# Reading a NUDIX domain through its minibinder

The target is a NUDIX domain-containing protein from Candidatus Saccharibacteria, and the binder is a 94-residue minibinder.

Target sequence: MIAGNIIHKKSAGGIVYSSGKFLTLHVTKYGEVVFPKGTIELGETPEQAAVREIAEETGYRVRIKVPLGKVSYEFDEDDGNRYRKTVHYYLFGLIDENEQPKPNREDHENDEGIENLWLSFDDAVTRLTHNESKEKLQKAAGLLNDD

Starting binder sequence: QDREFRRALRQFLFFLQDLYEDYDFDDREEIEREFNVFLEFFREEYGSVVKRSPEFQDLFDMFKRYIADPDLYEEFKRFLGDPDYIEDFFDRLQ

Structure prediction before any mutation:
């Protein structure tokens, strides 16, 4: 998987929709608003990883509704390596809308001050930090717009 | 064909375009998984139209076969890579 100094990472996650709102994470340390996502583990499909990562980061049990495509981008890290990251995005619904979320976040996630944040479409368009997240939000909304 | 049928057909076409543009067609198993996830969504959202329109069952059966068979998969890739052919194919269904 490593070619020269390029390291490939694969992640999955996406957008949970319920009752007119979209689930995001507010990362208070950096002032960012993002969709939940995380690393696809050995032996997982992107679908399995996405459902697991949503449950771990947000505490919600979800089912996949529809794929929202992949996004790839590259970046450099302080370790001297160049990374290529691919993110599989999905739209999700809640299995049980009345269930209280019970996230299982890692120590560094707790240090970053991660909070669930349910946003209307208009608020999410404004507050999402990254353009690719806004693009995936627009796609999800288009699939949902006749409800 | 009616408005609901044309709208459903447009959503199916948009998904095929996304599949071609956003995914790696060298990974047939990924394509098959994502297509099947979309089909479940499509049946849920457009169930009434799907139930009354044999065109959609024919489309589902055709693309499932094309993705599952390695020889037909090469034809599926050529189909998605030819926007004029796709447009003509879908126009004939409307």
């Amino acid at each position: 998987m490593i070619a020269g100094n390029i390291i490939h990472k694969k992640s999955a996650g996406g957008i949970v929709y319920s009752s007119g709102k979209f689930l995001t994470l507010h990362v208070t340390k950096y002032g960012e608003v993002v969709f939940p996502k995380g690393t696809i583990e050995l032996g997982e499909t992107p679908e399995q990883a996405a459902v697991r990562e949503i449950a771990e980061e947000t505490g919600y049990r979800v089912r996949i509704k529809v794929p929202l495509g992949k996004v790839s981008y590259e970046f450099d890290e302080d370790d001297g390596n160049r990374y290529r990251k691919t993110v599989h995005y999905y739209l999700f619904g809640l299995i049980d809308e009345n269930e209280q979320p019970k996230p299982n976040r890692e120590d560094h996630e707790n240090d970053e001050g991660i909070e669930n944040l349910w946003l209307s479409f208009d608020d999410a368009v404004t507050r999402l930090t990254h353009n690719e997240s806004k693009e995936k939000l627009q796609k999800a909304a288009g699939l949902l717009n006749d409800d | 064909q009616d408005r609901e049928f044309r709208r459903a057909l447009r959503q199916f076409l948009f998904f095929l375009q996304d599949l071609y543009e956003d995914y790696d067609f060298d990974d047939r198993e990924e394509i098959e998984r994502e297509f099947n996830v979309f089909l479940e969504f499509f049946r849920e959202e457009y169930g009434s139209v799907v139930k009354r329109s044999p065109e959609f069952q024919d489309l589902f059966d055709m693309f499932k076969r094309y993705i599952a068979d390695p020889d037909l998969y090469e034809e599926f890739k050529r189909f998605l890579g030819d926007p004029d052919y796709i447009e003509d194919f879908f126009d004939r269904l409307q």

Every structure here is a computed model, and every verdict on binding comes from a predicted interface score, not a lab measurement.

## Trial 1: R7E/E34D

What is the predicted effect of R7E/E34D on binding to the target?

Result: Negative. The pair is predicted to bind less well than the starting design, which stays the running best. In that design, R7 on the binder's helix 1 forms a salt bridge with the target's D146, while E34 on helix 2 hydrogen-bonds to the target's Y90 and sits against P67. The model finds no reliable placement for the variant, so its new contacts can't be read. R7E would set a negative charge near the negative D146, a likely handicap, but the trial can't divide the loss between the two edits.

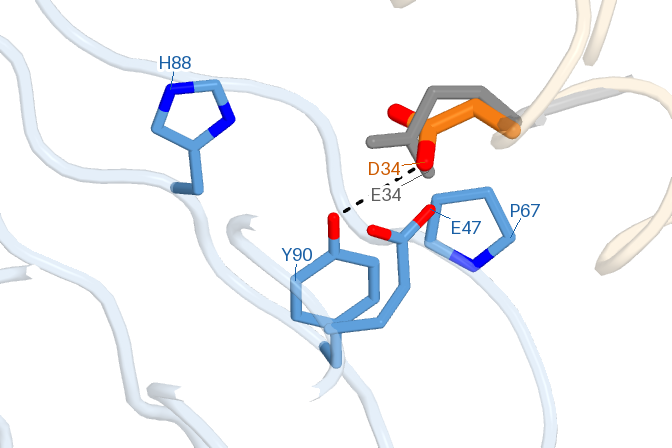
Close-up of E34D on the binder with the target's E47, P67, H88 and Y90; the old side chain is gray, the new one orange and the target's residues blue. These views use one predicted model apiece and draw its polar contacts as dashes; the text counts only contacts that most of the models share.

## Trial 2: K77F

True or false: K77F is predicted to boost the binder's affinity for the target.

Result: False; predicted affinity goes down, and the starting design remains the running best. K77 lies on the binder's helix 4 and has no lasting contact with the target. The variant has no dependable modelled pose either, so the contacts don't explain the loss.

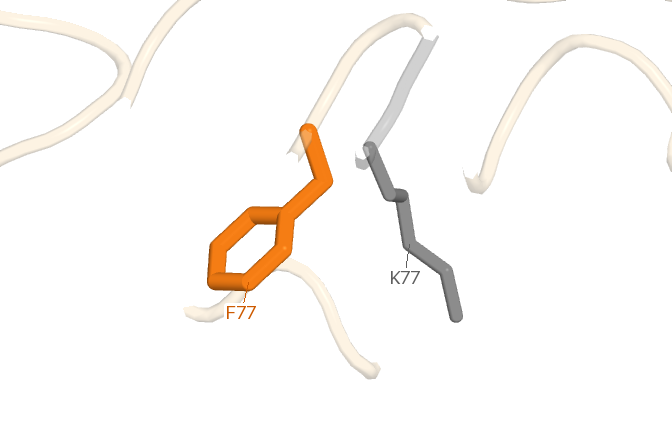
Close-up of K77F on the binder, with no target residue close enough to be drawn.

## Trial 3: F41V

True or false: with F41V, the binder is predicted to bind the target less well than the running best.

Result: True, it is predicted to bind less well, so F41 stays. This helix 2 phenylalanine rests against the target's K65, V66 and L143. Valine is also nonpolar but much smaller, and may cover less of that surface. That is only an inference, since the variant's own pose is uncertain.

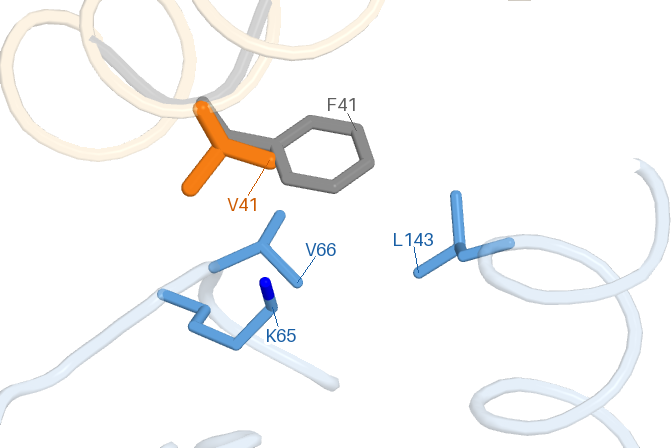
Close-up of F41V, laid onto the earlier design's pose, with the target's K65, V66 and L143.

## Trial 4: D18Y

What is the predicted effect of D18Y on binding to the target?

Result: Negative. The edit is dropped. D18, on the binder's helix 1, forms a salt bridge with the target's K139. Tyrosine brings a bulky ring to a spot that held a compact side chain, and that size may be the trouble. The model doesn't place the variant firmly enough to check.

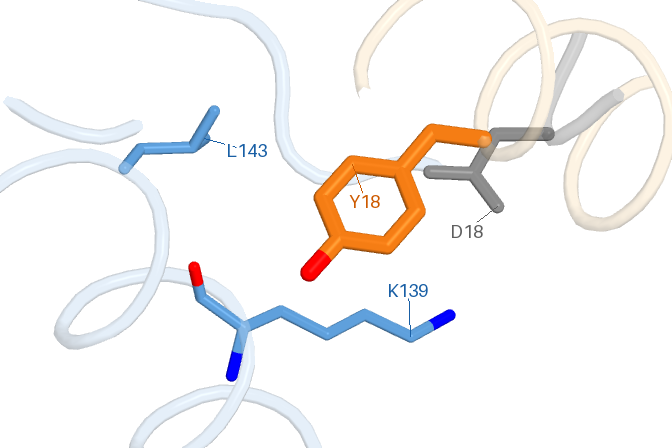
Close-up of D18Y on the binder with the target's K139 and L143.

## Trial 5: E30Q

True or false: E30Q is predicted to boost the binder's affinity for the target.

Result: False; predicted affinity goes down, and E30 is kept. E30 sits on the binder's helix 2 and pairs its negative charge with the target's positive K70. Glutamine is nearly the same size but neutral, so the lost charge is the likeliest reason for the drop. The variant's pose is too uncertain to show what replaces the salt bridge.

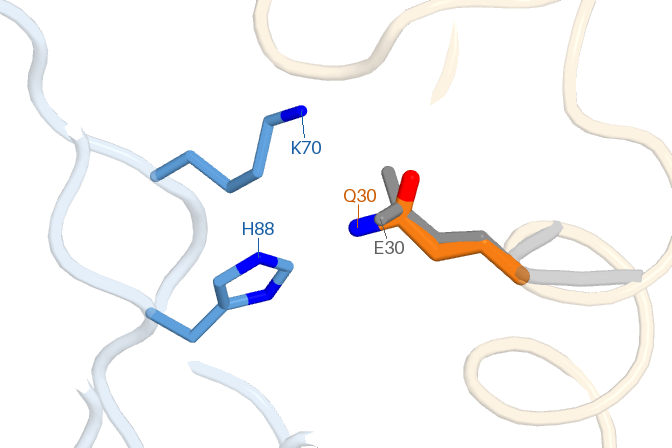
Close-up of E30Q, laid onto the earlier design's pose, with the target's K70 and H88.

## Trial 6: D24Q/R33Y

True or false: with D24Q/R33Y, the binder is predicted to bind the target less well than the running best.

Result: True, the prediction is weaker binding, and neither edit is carried forward. D24, in the loop after helix 1, only grazes the target's K70. R33, on helix 2, does more: it lies against T45 and E47 and forms a salt bridge with E47. Tyrosine has no positive charge to offer E47, which may contribute to the loss. With two edits and no trustworthy pose, the blame can't be assigned.

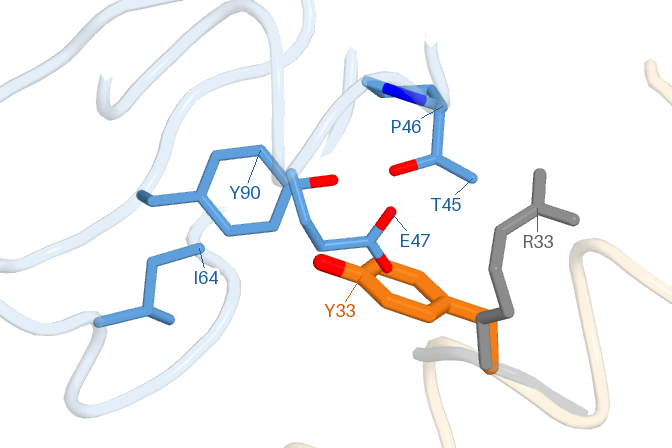
Close-up of R33Y, laid onto the earlier design's pose, with the target's T45, P46, E47, I64 and Y90.

## Trial 7: V37A/E44D

What is the predicted effect of V37A/E44D on binding to the target?

Result: Negative. The running best is still the starting design. Both positions are on the binder's helix 2. V37 sits against the target's V66 and P67, and E44 forms a salt bridge with R63. Alanine offers less nonpolar surface than valine, and aspartate is shorter than glutamate, so either edit could weaken its contact. The model settles on no clear pose and can't say which matters more.

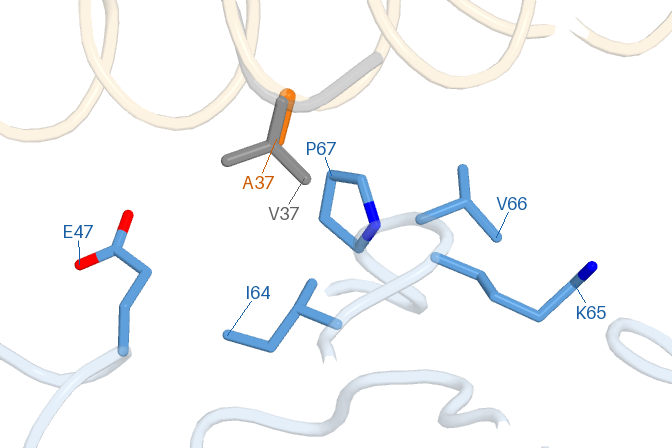
Close-up of V37A, laid onto the earlier design's pose, with the target's E47, I64, K65, V66 and P67.

## Trial 8: R33I/E44A

True or false: R33I/E44A is predicted to boost the binder's affinity for the target.

Result: False; predicted affinity goes down, and R33 and E44 both stay. In the running best, these two helix 2 residues form salt bridges with the target's E47 and R63. Isoleucine and alanine are both nonpolar and can do neither job, a plausible cause of the loss. The variant's contacts can't be read with confidence, and the two effects remain tangled.

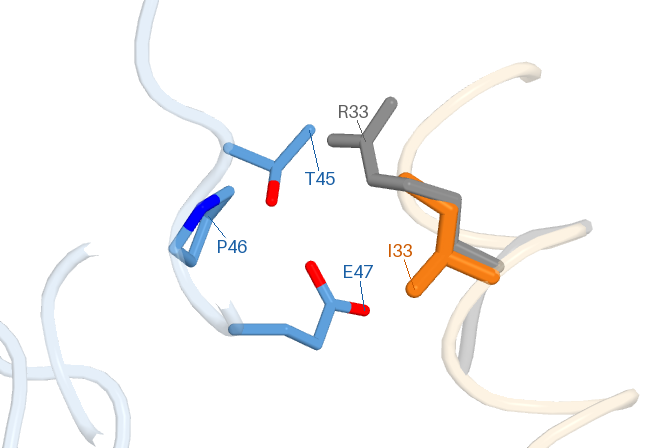
Close-up of R33I, laid onto the earlier design's pose, with the target's T45, P46 and E47.

## Trial 9: D18V

True or false: with D18V, the binder is predicted to bind the target less well than the running best.

Result: False; it is predicted to bind far better, and D18V is carried forward in a new running best. On helix 1, D18 had a salt bridge with the target's K139. V18 gives that up and sits against L68 instead. A compact nonpolar side chain suits the nonpolar L68, which probably helps. Other contacts move too: the binder's Q11 now hydrogen-bonds to the backbone of L143 and F14 meets G142 and L143, while R33 loses its salt bridge with E47.

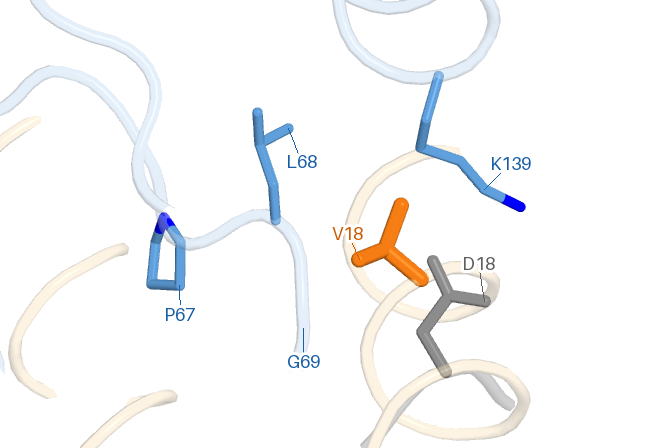
Close-up of D18V on the binder with the target's P67, L68, G69 and K139.

## Trial 10: F38W

What is the predicted effect of F38W on binding to the target?

Result: Negative. F38 stays in the running best. This helix 2 phenylalanine rests against the target's V66. Tryptophan keeps that contact and adds P67, while Q11 and V37 also gain neighbors on the target. On contacts alone this looks like an improvement, so they don't explain the predicted loss. The larger ring may simply fit less comfortably.

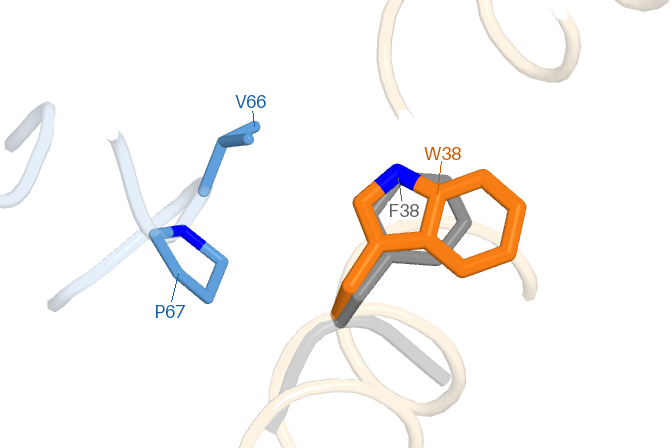
Close-up of F38W on the binder with the target's V66 and P67.

## Trial 11: D22Y

True or false: D22Y is predicted to boost the binder's affinity for the target.

Result: False; predicted affinity goes far down, and D22 is kept. D22 lies in the loop after helix 1, where it forms salt bridges with the target's K136 and K139 and shares a backbone hydrogen bond with K70. Y22 keeps the backbone bond and touches G69 and both lysines, but it has no negative charge. Losing that charge between two positive residues is the likely cost.

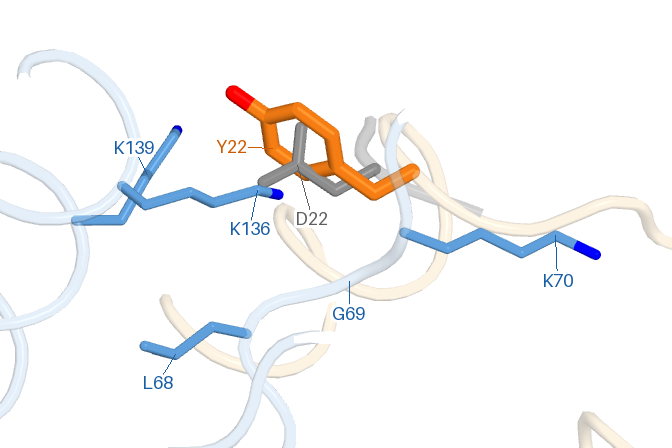
Close-up of D22Y on the binder with the target's L68, G69, K70, K136 and K139.

## Trial 12: Y23R

True or false: with Y23R, the binder is predicted to bind the target less well than the running best.

Result: True, it is predicted to bind far less well, so the edit is rejected. Y23, next along the same loop, sits against the target's P67, G69 and K70 and hydrogen-bonds to the backbone of G69. R23 loses all of this and leaves its positive charge near the positive K70. That repulsion, on top of the missing contacts, probably hurts.

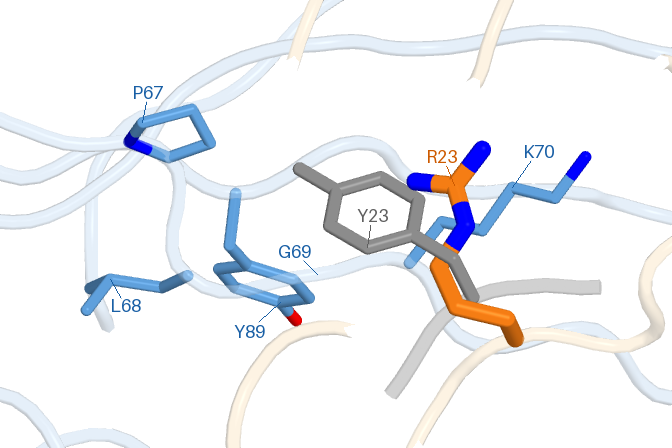
Close-up of Y23R on the binder with the target's P67, L68, G69, K70 and Y89.

## Trial 13: R7P/Y23R

What is the predicted effect of R7P/Y23R on binding to the target?

Result: Negative, and strongly so. Neither edit enters the running best. P7 loses the salt bridge that R7 makes with the target's D146. R23 now touches G69 and K70, but again brings like charge close to K70 and lacks the hydrogen bond to G69. The whole binder shifts on the target as well. Since Y23R alone already carries a large predicted loss, this trial says little about R7P.

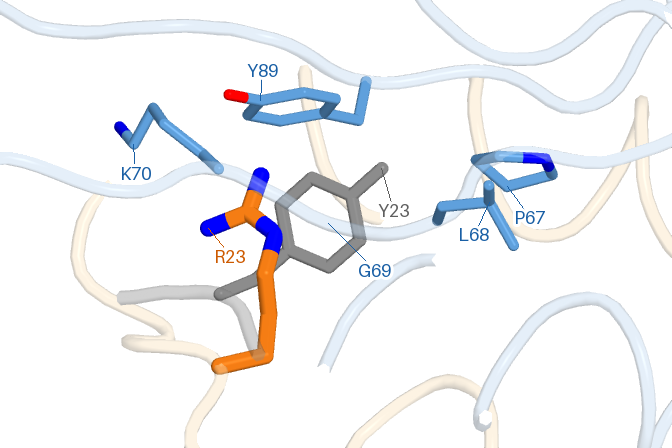
Close-up of Y23R, from the R7P/Y23R variant, with the target's P67, L68, G69, K70 and Y89.

## Trial 14: E21H/R33H

True or false: E21H/R33H is predicted to boost the binder's affinity for the target.

Result: True, predicted affinity goes up, and both edits join D18V in the new running best. On helix 1, E21 had a salt bridge with the target's K139, and H21 has no lasting contact. On helix 2, R33 had only brushed P46 and E47, whereas H33 sits against T45 and E47 and hydrogen-bonds to E47. Histidine's polar ring suits the acidic E47, a likely source of the gain, though this trial doesn't test R33H alone.

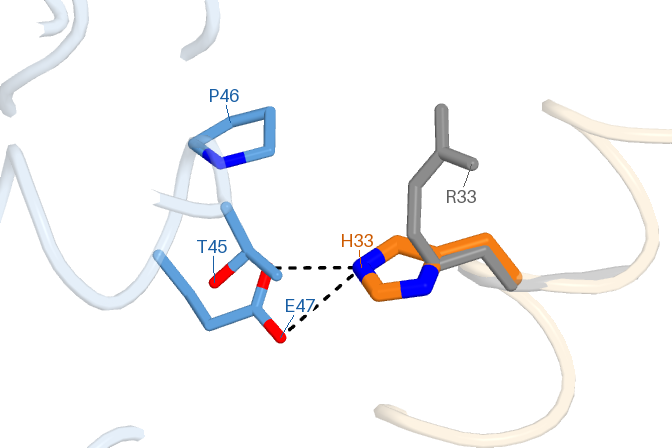
Close-up of R33H on the binder with the target's T45, P46 and E47.

## Trial 15: V18T/E34S

True or false: with V18T/E34S, the binder is predicted to bind the target less well than the running best.

Result: True, the predicted binding is far weaker, and V18 and E34 stay. T18 still sits against the target's L68 and even gains a hydrogen bond to K139. S34 fares worse: it loses E34's hydrogen bond to Y90 and only skims P67. The shorter serine is a reasonable suspect, but the edits came together, so threonine isn't cleared.

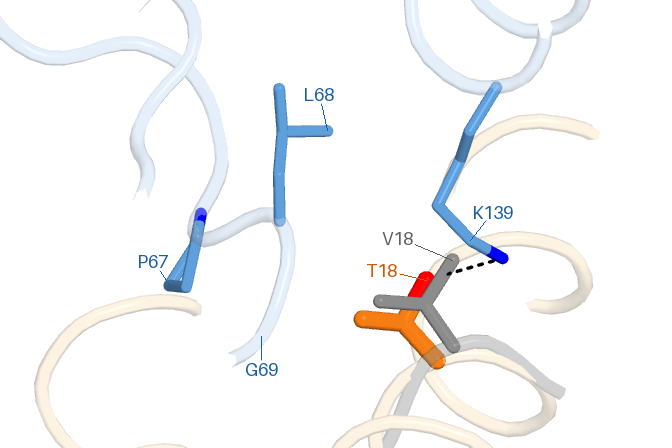
Close-up of V18T on the binder with the target's P67, L68, G69 and K139.

## Trial 16: H21E

What is the predicted effect of H21E on binding to the target?

Result: Neutral. The running best keeps H21. This edit restores the original glutamate on helix 1, and with it the salt bridge to the target's K139, yet the prediction hardly moves. That bridge seems to add little here. It also suggests that R33H accounts for most of the gain it shared with E21H.

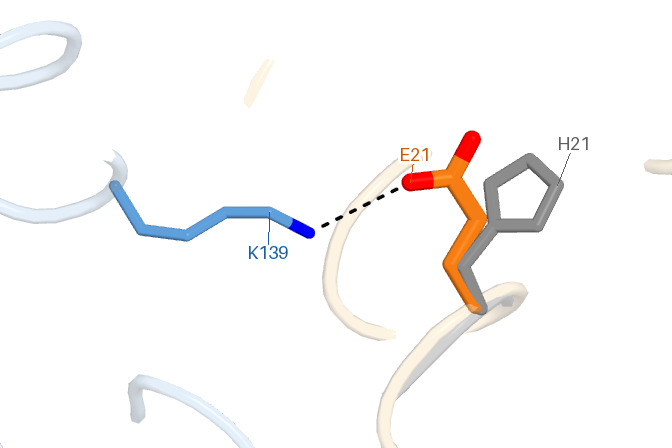
Close-up of H21E on the binder with the target's K139.

## Trial 17: F41A

True or false: F41A is predicted to boost the binder's affinity for the target.

Result: True, predicted affinity goes up, and F41A is carried forward. F41 sat against the target's K65 and V66, and the smaller A41 touches I64 and K65. Elsewhere, the binder's R10 gains a salt bridge with D146, and Q11 switches its hydrogen bond from the backbone of L143 to that of K65. Less bulk may let these neighbors settle better. Size can't be the whole story, though: F41V lost in the starting design, before the other edits were in place.

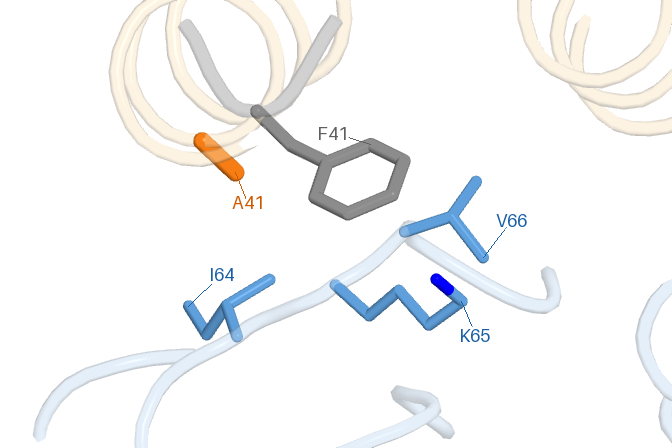
Close-up of F41A on the binder with the target's I64, K65 and V66.

## Trial 18: E44D/E45S

True or false: with E44D/E45S, the binder is predicted to bind the target less well than the running best.

Result: False; it is predicted to bind about as well, and the running best is unchanged. On helix 2, E44 had only skimmed the target's R63, and D44 has no steady contact. S45 gives up E45's salt bridge with K65, and R10 loses its own with D146. V37 gains contact with P67, which may offset part of this, but the contacts don't fully explain so even a result.

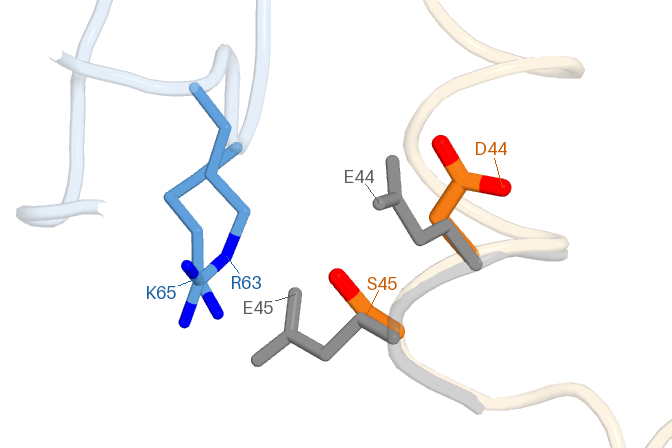
Close-up of E44D and E45S on the binder with the target's R63 and K65.

## What this target wants from a binder

The overall best is the design from trial 17, which carries D18V, E21H, R33H and F41A and is predicted to bind far better than the start.

Final binder sequence: QDREFRRALRQFLFFLQVLYHDYDFDDREEIEHEFNVFLEAFREEYGSVVKRSPEFQDLFDMFKRYIADPDLYEEFKRFLGDPDYIEDFFDRLQ

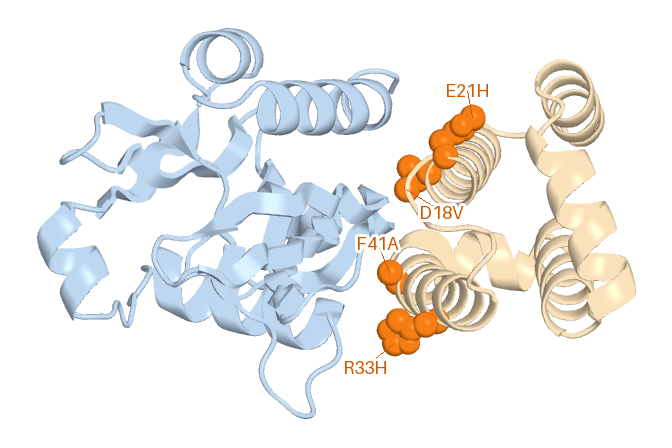
The whole final complex, with the target in pale blue, the binder in pale orange and the side chains that differ from the start as orange spheres.

The predictions favor a nonpolar face on the binder against the target's V66, P67 and L68. F14, F15, V18 and F38 supply it in the final model. Position 18 does best with compact, nonpolar valine; tyrosine loses there, and threonine loses in company with E34S. At 38, phenylalanine is favored over tryptophan.

Around that face, charge should oppose charge. The target's K70, K136 and K139 favor acids at 22 and 30, but not every salt bridge pays: position 21 does equally well with histidine or glutamate, and E44D/E45S costs little. Position 23 wants tyrosine, which reaches G69, and arginine beside K70 is best avoided.

Near E47, histidine at 33 is the favored choice. Tyrosine and isoleucine there appear only in losing pairs, so the case against them is weaker. E34, which hydrogen-bonds to Y90, is worth keeping, though both of its replacements were also tested alongside other edits. Position 41 depends on its surroundings: alanine is favored in the later design, while valine loses in the original.